# Mutations in an antibody Fv against a DUF3718 domain-containing protein

The target was a DUF3718 domain-containing protein from Gammaproteobacteria: MKFFASILASFLVVMTLSYSPAVKSADVGALLAGICDNVAADNKGRFRKKLKEAGVKLRDIYDGISCGGQNLVRHAIKTGSAKTGAYIVKRMPASHFAGSGDAEWATGNGFADSPIVTAIAER

Starting Fv, with heavy chain (HC) and light chain (LC) each numbered sequentially: VH: QITLKESGPTLVKPTQTLTLTCTFSGFSLSNRNMGASWIRQPPGKALEWLASIKNNNDKYNNPSLKSRLTVTKDTSKNQVVLTMTNMDPVDTATYYCARVLIFSADFQFINIWGQGTLVTVSS VL: DIQMTQSPSSLSTSVGDRVTITCRASQDIDNFLAWYQQKPGKAPKLLIYAAQFLQSGVASRFSGSGSGTDFTFTISSLQPEDVATYFCQQSRSYPFTFGQGTKLEIK

A model of the two together, with the target as the first chain:
């Protein structure tokens, strides 16, 4: 009886884990699009919420996210998203920006006056 | 910068065991959103995924090769090791290690590949 | 296993032309598809992830679309440096599988 109950419980756990949320494909697309859109809209609150709902830390996944071929901080600079861009800069390690070329890229693309460039320099 | 370097023998004899090591630089395998994969490409043929290992030590092997493959990691050395038993001339291929970004159980992708190492299996 | 069928297997066209490559999955993979570029003797390079998202540092002439089973990869204006083999990969379920590749050449 214990052995039978153990086998059934293990089978249910495996089935549940195996079947859990393939449905999340729309959620992944919505997550990635939502990250890019909320940065572009300078919506720091919704940007933070999207990361928390996905259970990820920005610094852990930063170099895997891009928006229109740009990393997140460059996306924020390009869209003038000063609040969200400053938040991104603060949540990344200061060492991330050393040698990243982000400030140089911003200057070369006409964004030298961005407050986000200032935030990078102040790190 | 982030780099991956495969190391190990370039020539093995049939029936021998292949051991390949991948050394990661510029990021840590202790990152919760990181994993590693091994992929091979026989000369002139398609890529074949072999195995993956996640930060939490979850391991996945290609079922067509399952009993032949062992993947392990040493986080202190920032290394991942592939062991493949009973090598055969059909296993001649370039072997790549790769970094995997993991957003959820169902969403991950390879974003950085190593340079690859050609392993020839012949008498 | 999910089979990835890619077409065409090879393509020869002119600089400046629009290039279209398709990838079909044997079952629904949602948008868990990546596109890679591989030049001879080199490791693959990620171009597009999640079917449509351009990797950081990749030129804007590259794009991807589709979901479910049918996916398209496009180069809007072919450049000489785009000569390579291109392939898709699904990551919806293990084992991860790759398309056979499309060899792209310039006339």

Nothing was measured at the bench; all structures and effects on binding are a model's predictions.

## HC L101D and LC D30K/R92A

This mutant ranked far worse than the starting design, which remained the parent sequence. It could not be placed reliably on the target. HC Leu101 had rested against target Gly64, and LC Asp30 had hydrogen-bonded to target Ser25, while LC Arg92 only grazed target Ala22. Burying a carboxylate or reversing the charge beside Ser25 could each have been costly.

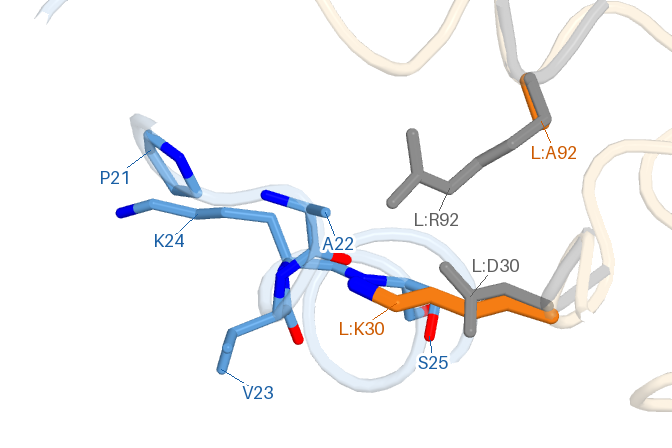
LC D30K/R92A overlaid on the parent pose near target Ala22 and Ser25, with old side chains gray, new ones orange and target residues blue. Here and below, any dashes link polar atoms that lie close in one sampled model; the text counts only contacts that most of the models share.

## HC N31R/F109Y and LC N31F/F53L

The modelled interface deteriorated sharply with these four mutations, leaving no dependable pose. In the parent sequence, HC Asn31 hydrogen-bonded to target Asp60, HC Phe109 lay against target Gly64, and LC Phe53 covered target Leu32; LC Asn31 was marginal. With one polar and two aromatic contacts altered together, no single cause could be identified.

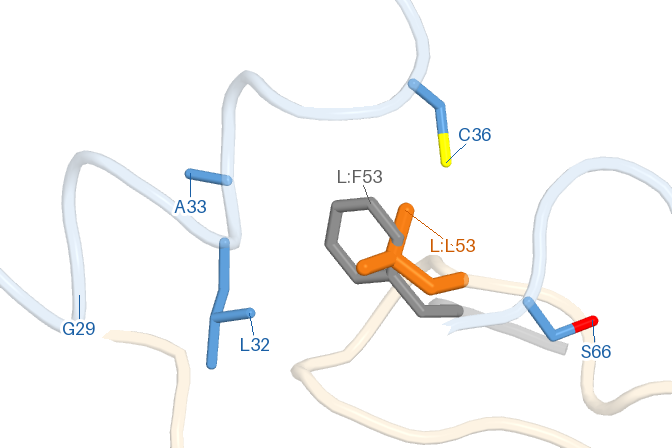
LC F53L beside target Gly29, Leu32 and Ala33.

## HC R32K and LC D30H/N31E

This combination ranked better and became the parent sequence. LC Glu31 hydrogen-bonded to the backbone of target Gly29, which the shorter asparagine had scarcely reached. LC His30 kept contact with target Ser25 but lost the hydrogen bond, and HC Lys32 stayed peripheral, like the arginine before it. Elsewhere, LC Ser56 gained a hydrogen bond to the backbone of target Asn71. The new backbone bonds may have outweighed the loss.

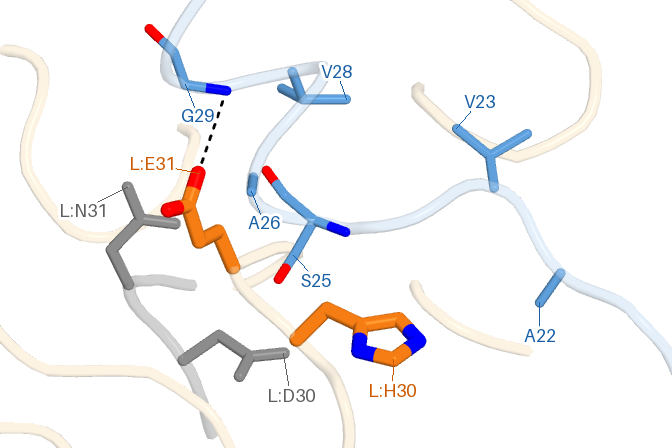
LC D30H/N31E with target Ser25, Ala26 and Gly29.

## HC N33R/R99G/N111L

These mutations ranked far worse, and the model settled on no convincing complex. HC Arg99 had formed a salt bridge with target Asp63, HC Asn33 had sat against target Asp60 and Ile61, and HC Asn111 had made only glancing contact. Glycine cannot replace a salt bridge, a plausible cause, although the bulkier residue at HC 33 may also have mattered.

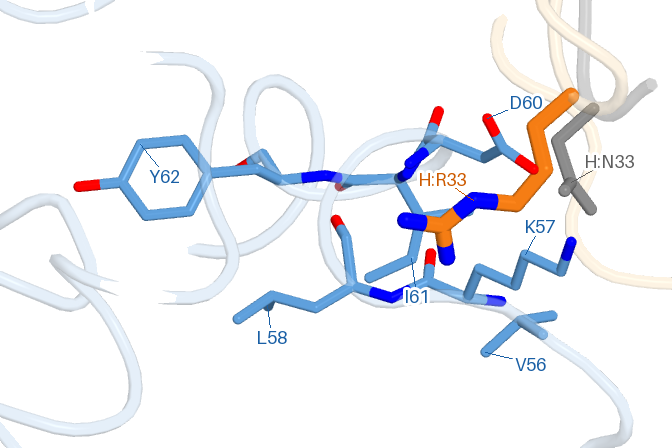
HC N33R overlaid on the parent pose near target Asp60 and Ile61.

## HC L101N/F107W and LC Q55T

Here the modelled interface deteriorated greatly, and the pose became uncertain. HC Leu101 had covered target Gly64, and HC Phe107 had fitted against target Val28 and Leu32, a hydrophobic helix face. LC Gln55 had hardly engaged the target. Asparagine may have been too polar for its site, or tryptophan too large.

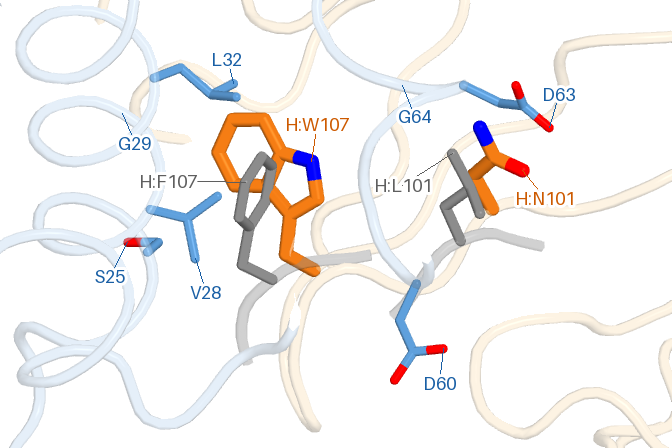
HC L101N/F107W among target Val28, Leu32 and Gly64.

## HC F103Y and LC E31K/F32G

The mutant ranked far worse than the parent sequence, with no trustworthy placement. It added a hydroxyl where HC Phe103 met nonpolar target Ile61 and Ile65, reversed the charge of LC Glu31 beside target Gly29, and removed the LC Phe32 ring from target Val28. Any of these could have been harmful.

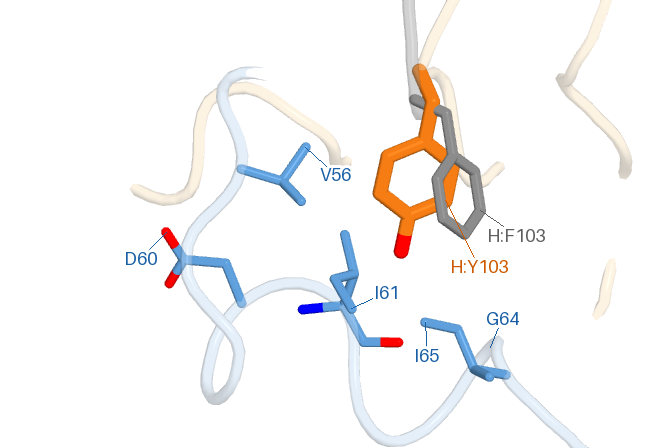
HC F103Y overlaid on the parent pose beside target Ile61, Gly64 and Ile65.

## HC N31K and LC Q27V/L54N

Together these ranked far worse, again without a reliable pose. HC Asn31 had hydrogen-bonded to the backbone of target Asp60, while LC Gln27 had no consistent partner. LC Leu54 had touched target Gly69 and bonded through its own backbone to target Ser66. Asparagine could in principle keep that bond, so altered packing or the lysine seemed likelier causes.

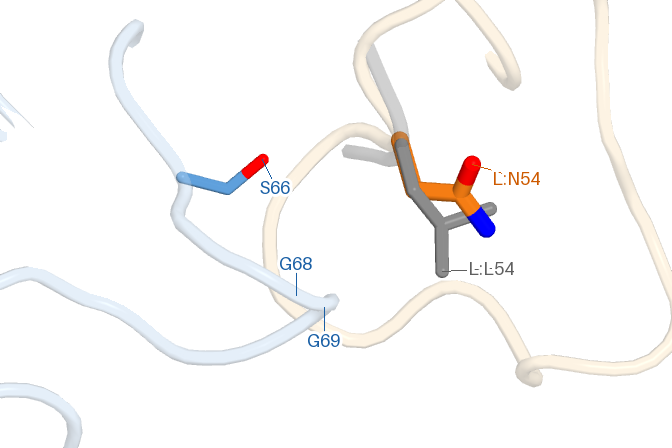
LC L54N next to target Ser66, Gly68 and Gly69.

## HC K54L and LC H30D/F32L

The modelled interface improved, and all three mutations were carried forward. Restoring LC Asp30 recovered the hydrogen bond to target Ser25 and added contact with target Ala26. LC Leu32 touched target Ser25 as well as Val28, suggesting that this site did not require an aromatic ring.

HC position 54 had no stable contact before or after. However, HC Leu101 now reached target Ile61, and HC Ser104 settled against target Val23 and hydrogen-bonded to its backbone, so part of the gain may have been indirect.

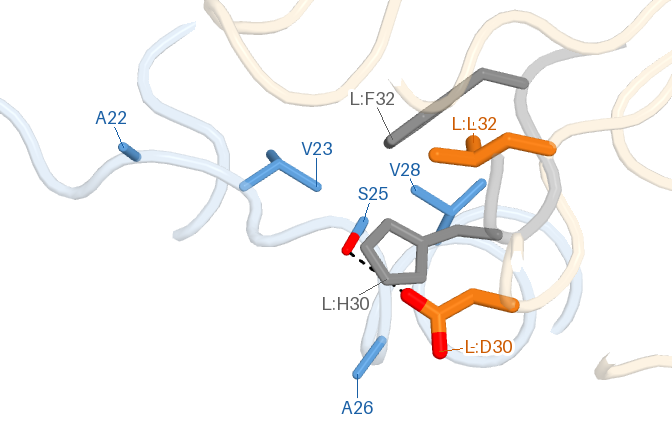
LC H30D/F32L with target Ser25, Ala26 and Val28.

## HC N31R

On its own, HC N31R ranked far worse and was not kept. The asparagine's hydrogen bond to the backbone of target Asp60 gave way to a positive charge near target Arg59. HC Leu101 also shifted from target Ile61 and Gly64 to Asp63, and HC Phe107 left target Val23. Repulsion and disturbed packing probably outweighed the contacts gained in this background.

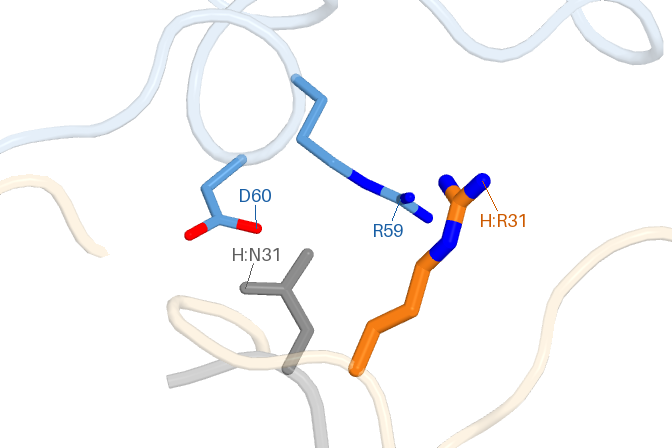
HC N31R beside target Arg59 and Asp60.

## HC F103G/S104I and LC D30S

With this set the modelled interface deteriorated severely, and no credible pose emerged. Glycine removed the HC Phe103 ring from target Ile61 and Ile65. Isoleucine replaced the small, polar HC Ser104 that had bonded to target Val23, and serine shortened LC Asp30, the partner of target Ser25. The individual costs could not be separated.

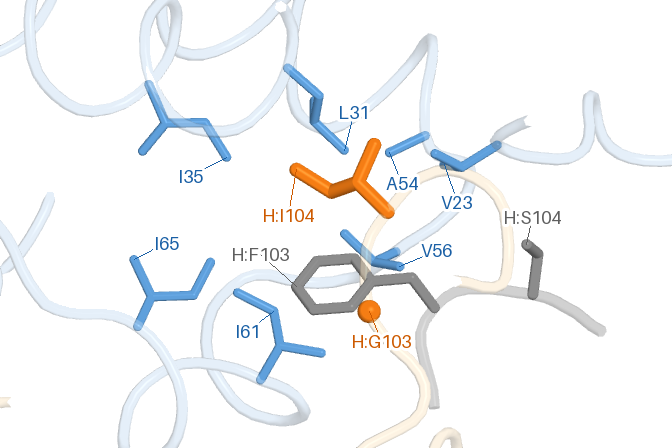
HC F103G/S104I overlaid on the parent pose near target Val23, Ile61 and Ile65.

## HC N33R/F107M and LC D30S/S56N

This mutant ranked far worse. It did gain hydrogen bonds: HC Arg33 reached the backbone of target Gly55, and LC Asn56, replacing a loosely engaged serine, bonded to target Ser66 and the Ile65 backbone. But HC Met107 kept only target Val28, where phenylalanine had also covered Val23 and Leu32. LC Ser30 lost hold of target Ser25 and Ala26, and LC Leu32 left target Val28. Extra polar contacts apparently could not compensate for these losses.

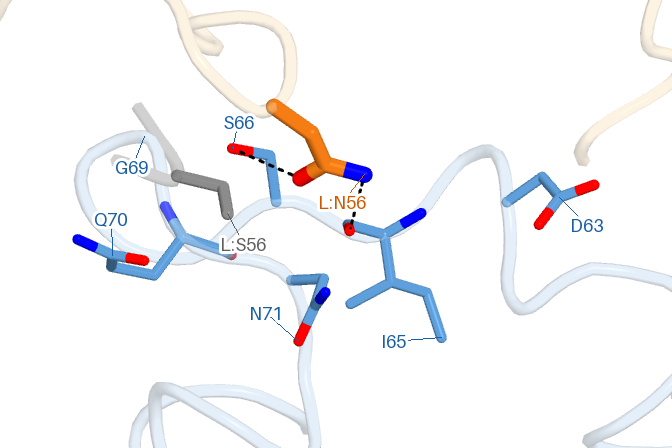
LC S56N with target Ile65, Ser66 and Asn71.

## HC N31R/I102V/A105S and LC F96W

These four mutations ranked better and formed the next parent sequence. The contacts did not explain why. HC Arg31 again gave up the bond to target Asp60 and lay near the like charge of target Arg59, though now packed against it. The other three positions had no consistent target contact before or after. Since N31R alone had ranked far worse, one or more of them presumably compensated, perhaps by altering loop shape.

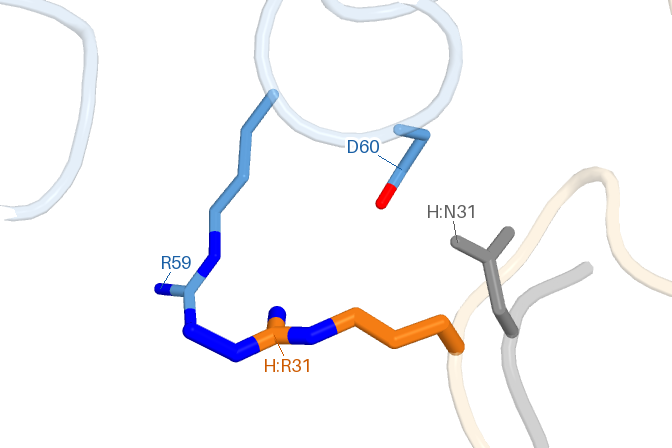
HC N31R with target Arg59 and Asp60.

## LC F53P

The modelled interface deteriorated markedly with LC F53P. Phenylalanine had spanned target Gly29, Leu32 and Ala33, whereas proline only brushed Leu32. HC Ser104 and Phe107 also lost target Val23, although LC Gln55 gained a hydrogen bond to the backbone of target Asp63. The helix face probably suited a broad hydrophobic side chain, and proline may also have constrained the binder's loop.

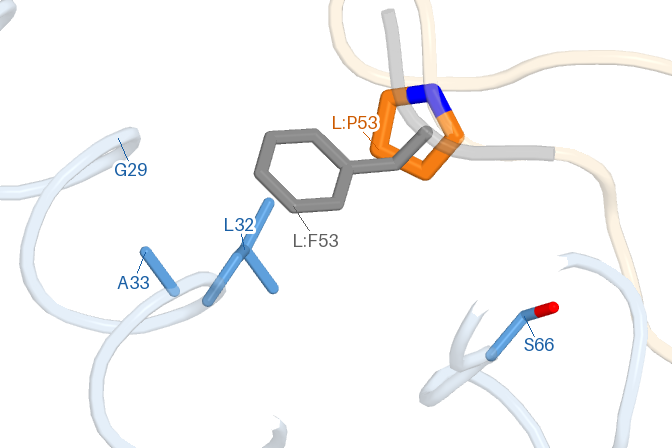
LC F53P near target Gly29, Leu32 and Ala33.

## HC K32N

HC K32N ranked better and was retained. Lysine had only skimmed target Asp60, but asparagine lay against it and formed a hydrogen bond. Neighbouring HC Arg31 left target Arg59, bonded to the backbone of target Asp60 and formed a salt bridge with target Asp63. The shorter, neutral residue thus seemed to help twice, through its own contact and by letting the arginine find an opposite charge.

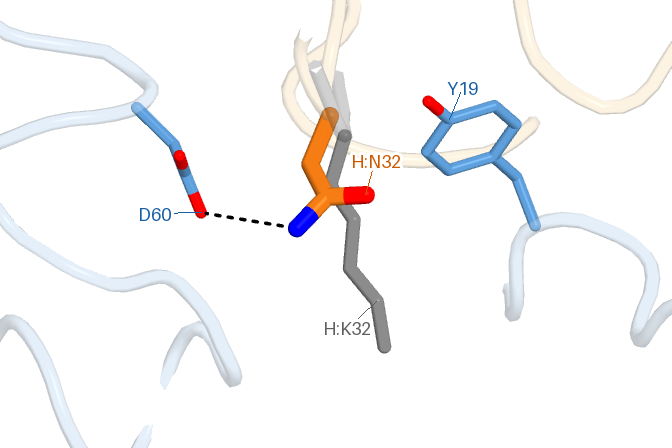
HC K32N with target Tyr19 and Asp60.

## HC N31R/R32N/K54L/I102V/A105S and LC N31E/F32L/F96W combined

The best design carried these net mutations, ranked far better than the start and had a confidently predicted interface.

Its sequence: VH: QITLKESGPTLVKPTQTLTLTCTFSGFSLSRNNMGASWIRQPPGKALEWLASILNNNDKYNNPSLKSRLTVTKDTSKNQVVLTMTNMDPVDTATYYCARVLVFSSDFQFINIWGQGTLVTVSS VL: DIQMTQSPSSLSTSVGDRVTITCRASQDIDELLAWYQQKPGKAPKLLIYAAQFLQSGVASRFSGSGSGTDFTFTISSLQPEDVATYFCQQSRSYPWTFGQGTKLEIK

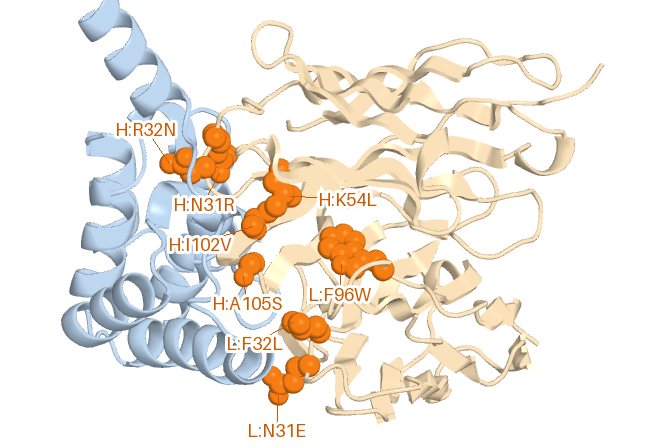
The whole final complex, with the target pale blue, the binder pale orange and side chains that differ from the start as orange spheres.

The predictions favored hydrophobic cover in two regions. HC Phe107, LC Phe53 and LC Leu32 shared the surface around target Val23, Val28 and Leu32, while HC Leu101, Phe103 and Phe109 covered target Ile61, Gly64 and Ile65.

Around these, they favored matched polar groups: HC Arg99 and Arg31 for target Asp63, asparagines at HC 32 and 33 for target Asp60, serine at HC 104 for the target Val23 backbone, and carboxylates at LC 30 and 31 for target Ser25 and Gly29. LC Tyr49, Leu54, Ser56 and Gly57 held the target loop from Ser66 to Asn71, largely through hydrogen bonds involving backbone atoms.

The clearest things to avoid were proline at LC 53 and arginine at HC 31 without its accompanying mutations. Mutants that removed HC Arg99, or changed the size or polarity of the HC hydrophobic contact residues, also ranked far worse, but those mutations were only tried in combination.